# Fitting a minibinder to a DUF3806 domain

How does a small protein hold on to a surface where so much of the chemistry is polar? Our target, a DUF3806 domain-containing protein from Variovorax, offers acidic side chains in one area, basic ones in another, and a loop with exposed backbone groups. Water is a good partner for all of these, so a binder has to repay the cost of displacing it.

Here is the target: MDRQRAHVAALLQKHRPGHRFQRSPADFAELQSLVDAHVVQNMDTWGLQALGVVFGDALQAANAPLAWCEVTDEFGTDPTLRVGSTSYQVNALTMISKRIERGETVDVLDLANHVKQSVAQATGGKQ

And here is our starting minibinder, 78 residues long: MSKLRFVPEAPKPLSVEEVAEEEGDADEFPPELREALEEFYRENPDLLKSDVSFFGEFNGKIYYIRSRRDGLRIALLR

Predicted complex (target, then binder):
Amino acid sequence: MDRQRAHVAALLQKHRPGHRFQRSPADFAELQSLVDAHVVQNMDTWGLQALGVVFGDALQAANAPLAWCEVTDEFGTDPTLRVGSTSYQVNALTMISKRIERGETVDVLDLANHVKQSVAQATGGKQ
Amino acid sequence: MSKLRFVPEAPKPLSVEEVAEEEGDADEFPPELREALEEFYRENPDLLKSDVSFFGEFNGKIYYIRSRRDGLRIALLR
């Protein structure tokens, strides 16, 4: 994942000089700018999932219970965001890429809001 | 009608490959499970839109509902 983080940071620096990812909710808007400009080609699965890594970092910063973990299945081991000690697993790596690959318009903040609601549900949360 | 109930703690820490008895699309399971899952998502719409995988209990059986890149996959656990 660190190579993918570095890749997306380089894309942002090229696309919007002086902008930086902060691992904060501010990063959703920076990701949206990259998605809107189509700086990653639809066929570049590794690059599209790199957006997912940075998205997941921002989700973790925005939702304290989230933590990166690894999930192993019949296809291999993949990083995912787990909600605390609950069984909820947010598949952040592919949330952006799968929608782009399907030809859908991606609203990064809308996705983040749905994650926020799911986290609240998983924790028996208020609000 | 029986409801799908969210299981807040993961079953014992075994990988799904070690414990799954059946795996497939929702269409490969009894219609009652598909109906219960649809009702569950109707009550919890954010789970579908946020690509969440989770464990659910239905009629005494534990299912792992996986949100995968190519769609939902369901595994019946032991």
């Amino acid at each position: 994942m660190d190579r993918q983080r570095a890749h997306v940071a380089a894309l942002l620096q090229k696309h919007r000089p002086g902008h930086r990812f902060q691992r904060s909710p501010a990063d959703f808007a920076e990701l949206q700018s990259l998605v809107d400009a189509h700086v990653v080609q639809n066929m570049d699965t590794w690059g599209l999932q790199a957006l997912g890594v940075v998205f997941g970092d921002a989700l973790q910063a925005a939702n304290a219970p989230l933590a990166w973990c690894e999930v192993t299945d019949e296809f291999g081991t993949d990083p995912t965001l787990r909600v605390g000690s609950t069984s909820y697993q947010v598949n952040a790596l592919t949330m952006i890429s799968k929608r782009i690959e399907r030809g859908e318009t991606v609203d990064v903040l809308d996705l983040a809001n749905h994650v926020k609601q799911s986290v609240a549900q998983a924790t028996g949360g208020k609000q | 009608m029986s409801k799908l109930r969210f299981v807040p703690e993961a079953p014992k820490p075994l990988s799904v490959e070690e414990v799954a008895e059946e795996e497939g699309d929702a269409d490969e399971f009894p219609p009652e499970l598909r109906e219960a899952l649809e009702e569950f998502y109707r009550e919890n719409p954010d789970l579908l839109k946020s690509d969440v995988s989770f464990f659910g209990e239905f009629n005494g059986k534990i299912y792992y509902i996986r949100s995968r890149r190519d769609g939902l996959r369901i595994a019946l656990l032991r």

Every structure here is computed, and every verdict on binding comes from assessing those models, with nothing measured.

## The loop around target Ser87 and Tyr88

We begin with a mutant carrying F6K and F54Q. It is predicted to be a stronger binder than the starting design. Binder Phe6, in a loop, and Phe54, in the first strand, both lay against target Tyr88. Now Lys6 only grazes target Tyr88 and Gln121, and Gln54 only grazes Ser87 and Tyr88. Elsewhere, binder Arg69 gains contact with target Thr94, while binder Asn44 and Tyr64 lose some packing. Polar side chains may suit these spots better, but the contacts don't explain the gain, and we can't divide the credit. Both edits go forward.

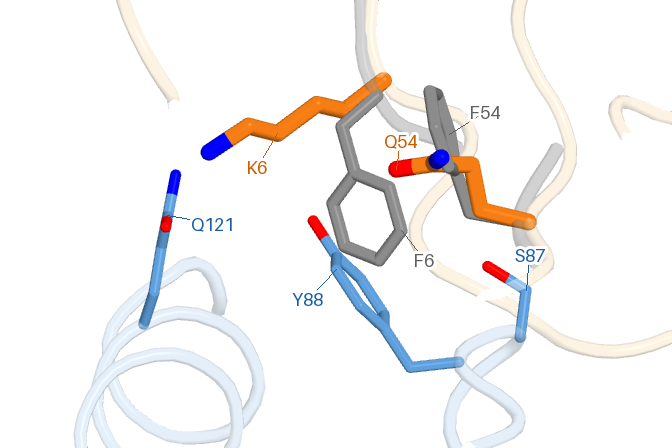
F6K and F54Q beside target Ser87, Tyr88 and Gln121, with old side chains in gray, new ones in orange and target residues in blue. Only one of the repeated predictions is pictured each time, with dashes for its possible hydrogen bonds; the text counts only contacts that most of the models share.

With F55Y, the complex is predicted to hold about as tightly as the best design so far. Binder Phe55, in the first strand, rests against target Ser87, and tyrosine does the same. The added hydroxyl finds no hydrogen bond on the target, so it seems to have little to offer. We keep phenylalanine.

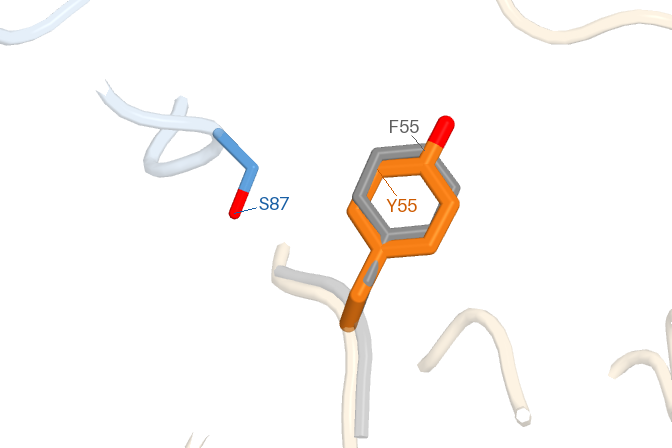
F55Y beside target Ser87.

## The third helix and the segment after it

Set S50D against the best design so far, and its predicted binding is far inferior. Binder Ser50, in the third helix, nestles against target His114 and Val115 and hydrogen-bonds to Ser118. With aspartate, the model cannot place the binder reliably, so we have no new contacts to read. Plausibly, a larger, charged group is costly in such close quarters. Serine stays.

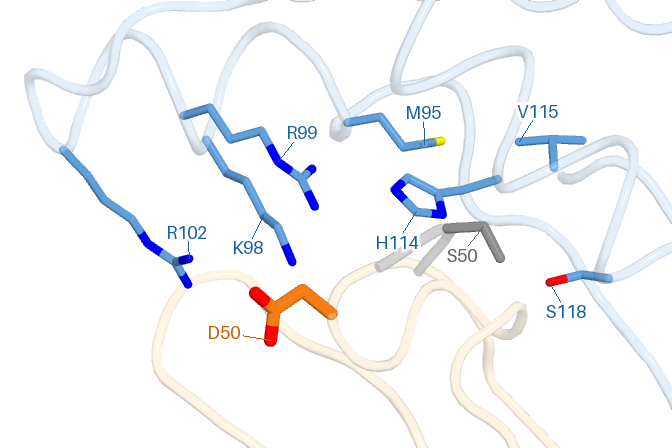
S50D, laid onto the earlier design's pose, with target His114, Val115 and Ser118.

The computed verdict on F55M is a large loss of affinity. Where binder Phe55 met target Ser87, we now have no trustworthy arrangement of the complex. Methionine is hydrophobic too, but its flexible, unbranched chain may support this strand less well than a ring does. We drop the edit.

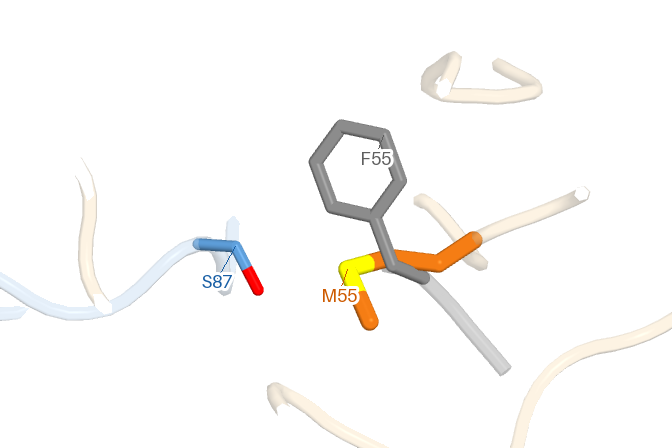
F55M beside target Ser87.

The K49F mutant, built from the best design so far, is predicted to be a much weaker binder. Binder Lys49, in the third helix, lies along target His114, and its backbone hydrogen-bonds to Arg99. Phenylalanine could in principle keep that backbone bond, yet no dependable binding mode emerges. This suggests that the side chain matters, perhaps through its slender shape or its charge. Lysine stays.

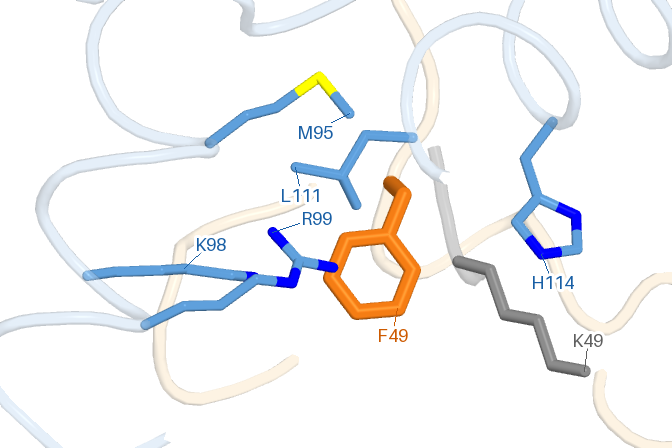
K49F, laid onto the earlier design's pose, near target Arg99 and His114.

Combine K49R with Q54I, and the modelled complex binds less tightly than the best design so far. Binder Arg49 keeps the lysine's contacts and adds a salt bridge to target Asp110, but it also brings positive charge close to target Arg99. Binder Ile54 and Lys6 both settle against target Tyr88. Repulsion may outweigh these gains, although either edit could be responsible. Neither is kept.

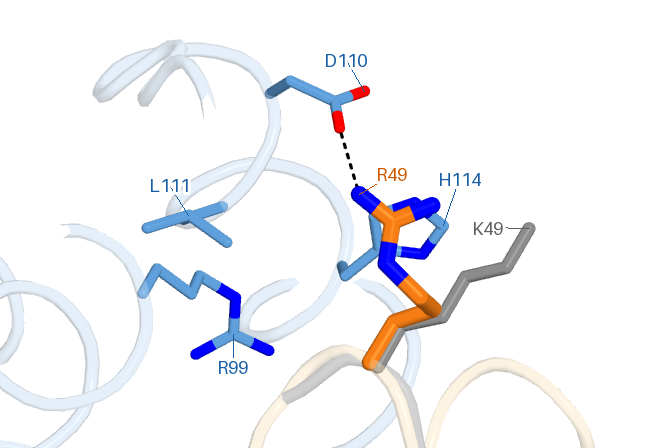
K49R, from the mutant that also carries Q54I, with target Arg99, Asp110 and His114.

When we compare the K6A and K49H mutant with the best design so far, its predicted binding is far poorer. Its position on the target becomes uncertain. Binder Lys6 had only brushed target Tyr88 and Gln121, whereas Lys49 engaged Arg99 and His114. A ring at position 49 is a suspect, given phenylalanine, but we can't clear the alanine. Both lysines stay.

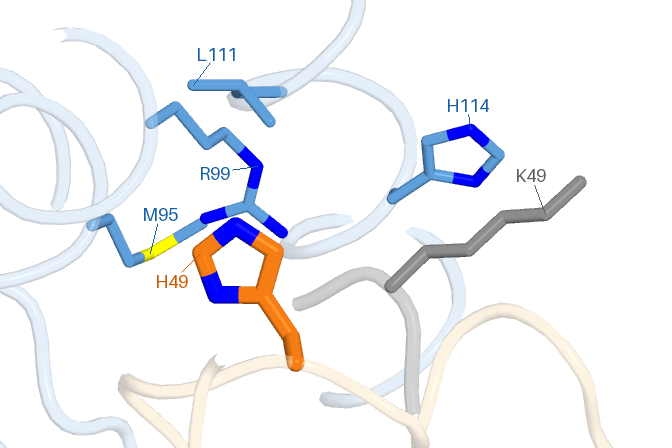
K49H, from the mutant that also carries K6A, laid onto the earlier design's pose near target Arg99 and His114.

For V52F, the prediction is sharply reduced affinity. Binder Val52 sits against target Tyr88, in the loop after the third helix, and the mutant yields no convincing complex. Look at its neighbours: binder Asp51 and Ser53 pair backbone to backbone with target Asn91 and Gln89. A bulky ring between them could pry those backbones apart. We keep valine.

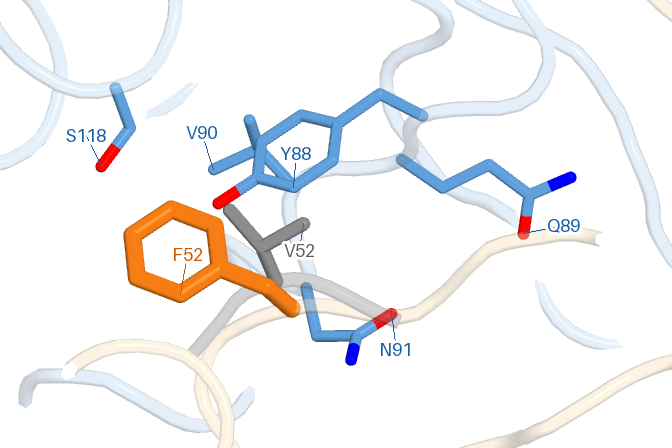
V52F with target Tyr88, Gln89, Val90 and Asn91.

## The acidic patch and the central site

Now we make L14S and R68A together in the best design so far. This mutant is expected to be much the weaker binder. Both positions are in binder loops. Leu14 scarcely reached target Val71 and Thr72, while Arg68 formed a salt bridge with target Asp73 and leaned on Phe75. The mutant has no reliable placement. Alanine cannot supply that charge pairing, but with Leu14 changed too, we can't assign the loss. We discard both edits.

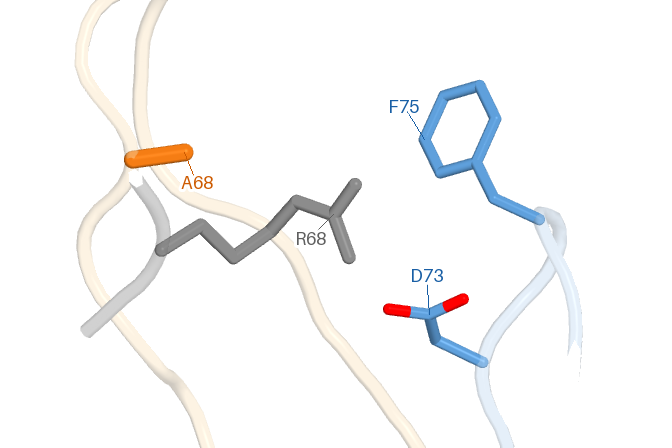
R68A, from the mutant that also carries L14S, with target Asp73 and Phe75.

With L47Y, the complex is predicted to bind far less tightly than the best design so far. Binder Leu47, in the third helix, fits against target Tyr88 and Ser118. Tyrosine leaves the model unsure how the proteins meet. Its longer, rigid side chain probably overfills a space that suits leucine, so leucine stays.

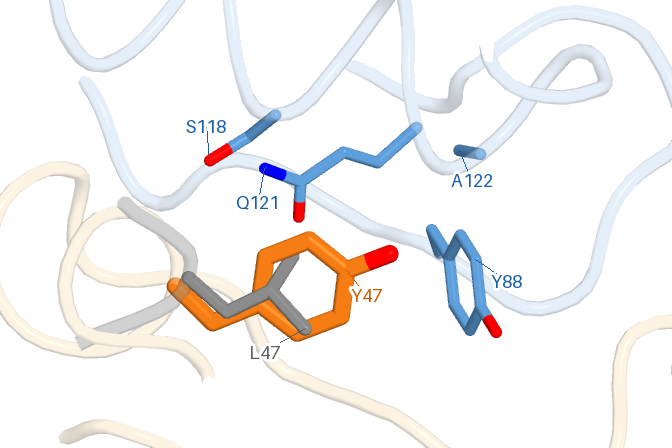
L47Y with target Tyr88, Ser118, Gln121 and Ala122.

Against the best design so far, D51N shows far inferior computed binding. Binder Asp51, just past the third helix, forms salt bridges with target Lys98 and Arg99, touches Met95, and hydrogen-bonds through its backbone to Asn91. Asparagine has nearly the same shape but no charge, and it gives no credible complex. The natural inference is that this basic patch needs a negative partner. We keep aspartate.

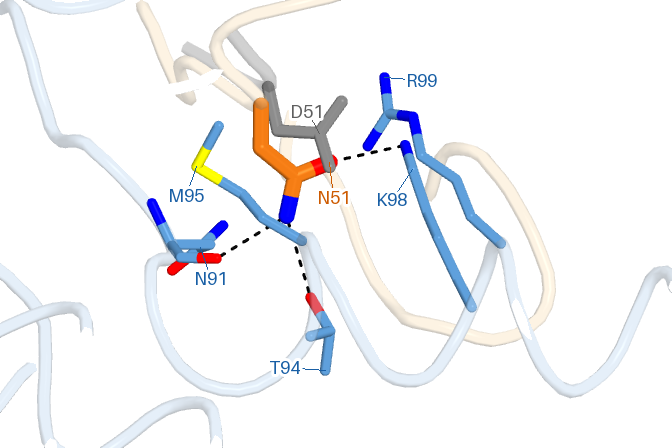
D51N with target Asn91, Met95, Lys98 and Arg99.

The L14N edit is predicted to be strongly affinity-reducing. Binder Leu14 makes only glancing contact with target Val71 and Thr72, yet the mutant cannot be docked with any certainty. So little contact doesn't explain the result; perhaps leucine helps organize the binder's own loop. This also means L14S might have been enough to cause the earlier loss. Leucine stays.

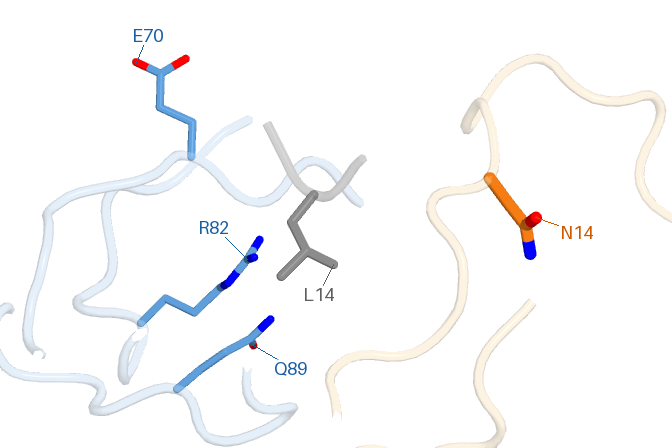
L14N, laid onto the earlier design's pose, near target Glu70, Arg82 and Gln89.

## Around target Thr86 and Ser87

We build A10W from the best design so far, and it is predicted to be the stronger binder. Binder Ala10, in a loop near the N terminus, touched target Thr86 and Ser87. Tryptophan spreads across target Arg82, Ser87 and Gln89 and hydrogen-bonds to the backbone of Thr86. Binder Ser53 and Tyr64 also close up against target Gln89. Indole offers a broad face and an NH donor, which seems a good match for this polar surface. We carry Trp10 forward.

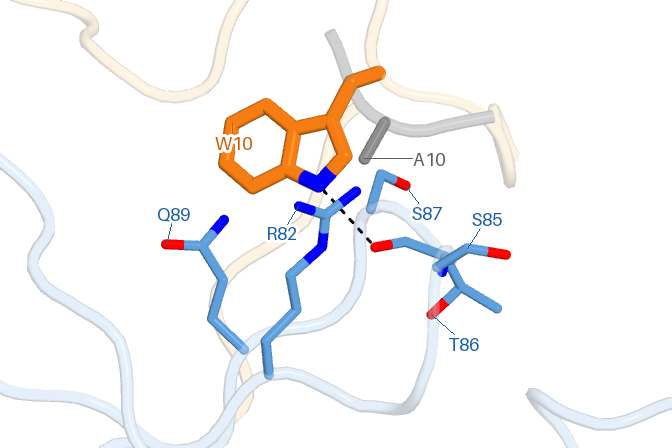
A10W with target Arg82, Thr86, Ser87 and Gln89.

Add F55L, and the modelled complex binds more tightly than the best design so far. Binder Leu55 rests against target Ser87 just as phenylalanine did, so the differences lie elsewhere. Binder Val16 gains contact with target Cys69 and Gln89, while Trp10 gives up its contact with Arg82 and Gln89. A compact, branched side chain may let the binder settle differently while still giving support that methionine could not, although methionine was tried before Trp10 arrived. Leu55 goes forward.

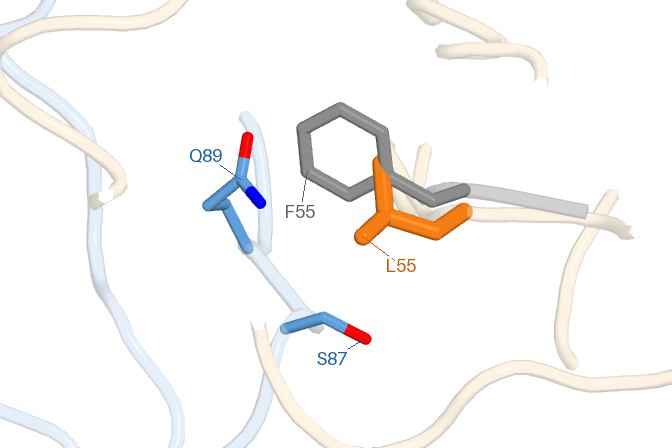
F55L with target Ser87 and Gln89.

## Hydrogen bonds and salt bridges across the site

Set beside the best design so far, D46H has inferior predicted binding. Binder Asp46, in the third helix, hydrogen-bonds to target His114. Histidine trades that for a bond to Gln121, keeping the contact with Gln117 and the backbone bond to Ser118. Farther away, binder Pro8 and Trp10 lose hydrogen bonds to target Ser87 and Thr86, and Val16 leaves Cys69. The carboxylate may be better at holding the binder in register. We keep it.

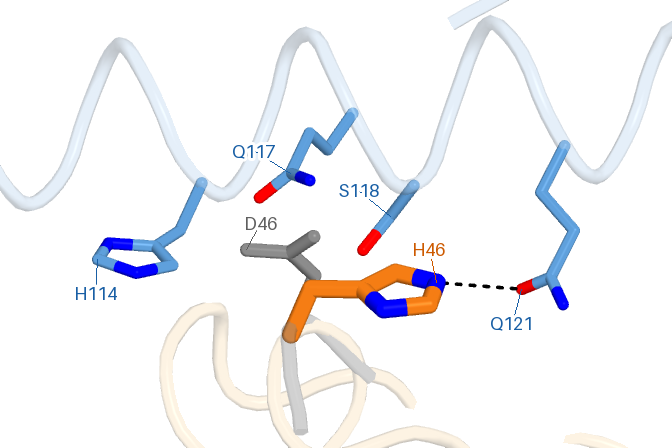
D46H with target His114, Gln117, Ser118 and Gln121.

The computed verdict on R66K is reduced affinity. In the binder's second strand, either residue forms a salt bridge with target Asp73. However, binder Pro8 loses a hydrogen bond to target Ser87, and Val16 parts from Cys69 and Gln89. Charge alone seems insufficient, and arginine's reach and flat guanidinium group may set a better geometry. Arginine stays.

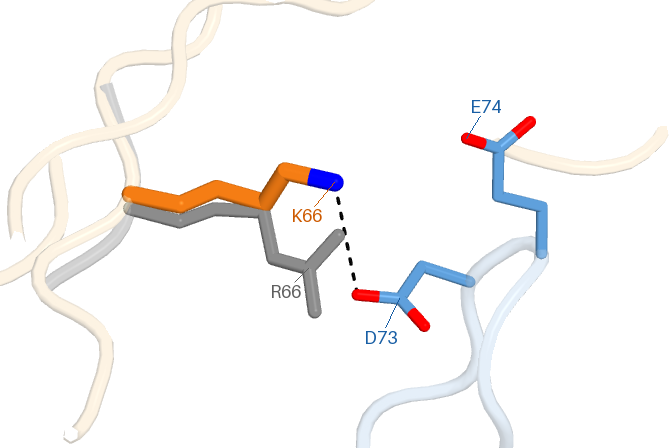
R66K with target Asp73 and Glu74.

The S50A mutant, made from the best design so far, is predicted to be a far weaker binder. Binder Ala50 still touches target His114 and Val115, but it cannot hydrogen-bond to Ser118. Binder Lys49 gains a salt bridge to target Asp110 and Asp51 moves against Lys98, while the same Pro8 and Val16 contacts disappear. Taken with aspartate, this suggests that the site needs a small, neutral hydroxyl group. We keep serine.

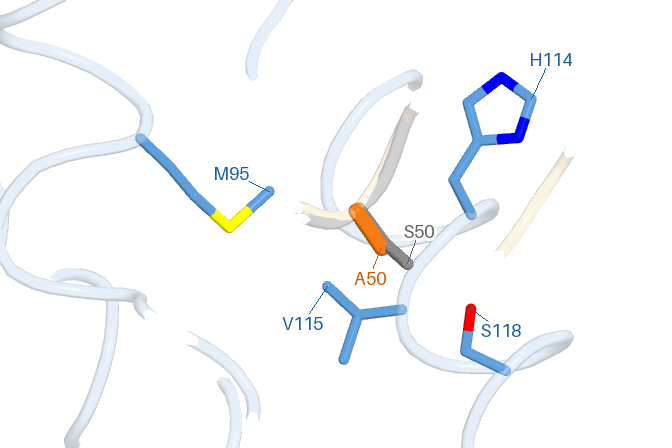
S50A with target His114, Val115 and Ser118.

## What this target wants

The best design overall carries F6K, A10W, F54Q and F55L. It is predicted to bind far better than the starting design, and its interface is modelled with confidence.

Here is its sequence: MSKLRKVPEWPKPLSVEEVAEEEGDADEFPPELREALEEFYRENPDLLKSDVSQLGEFNGKIYYIRSRRDGLRIALLR

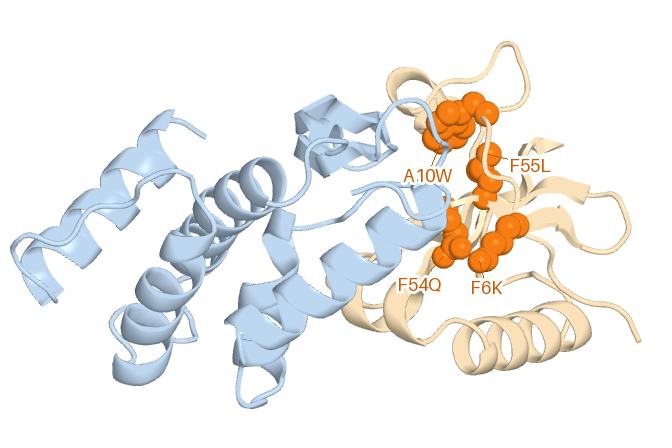
The final complex, with the target in pale blue, the binder in pale orange and the side chains that differ from the start as orange spheres.

At the core, the predictions favor a close fit from the binder's third helix and the loop after it. That means a small hydroxyl at position 50 for target Ser118, a negative charge at 51 for Lys98 and Arg99, and Asp46 and Lys49 beside His114. Modest aliphatic side chains at 47 and 52 suit target Tyr88, while the nearby binder backbone pairs with Gln89 and Asn91.

Around that core, they favor tryptophan at binder position 10, reaching the backbone of target Thr86, and leucine at 55, against Ser87. Polar residues at 6 and 54 are favored as a pair. Binder Arg66 and Arg68 answer target Asp73, although Arg68 was never changed alone. Binder Leu14 is worth keeping despite its slight contact.

What should we avoid? The predictions argue against aromatic rings at binder positions 47, 49 and 52, methionine at 55, and polar replacements at 14. They also warn us about edits that look conservative: removing the hydroxyl at 50, neutralizing 51, or swapping arginine for lysine at 66.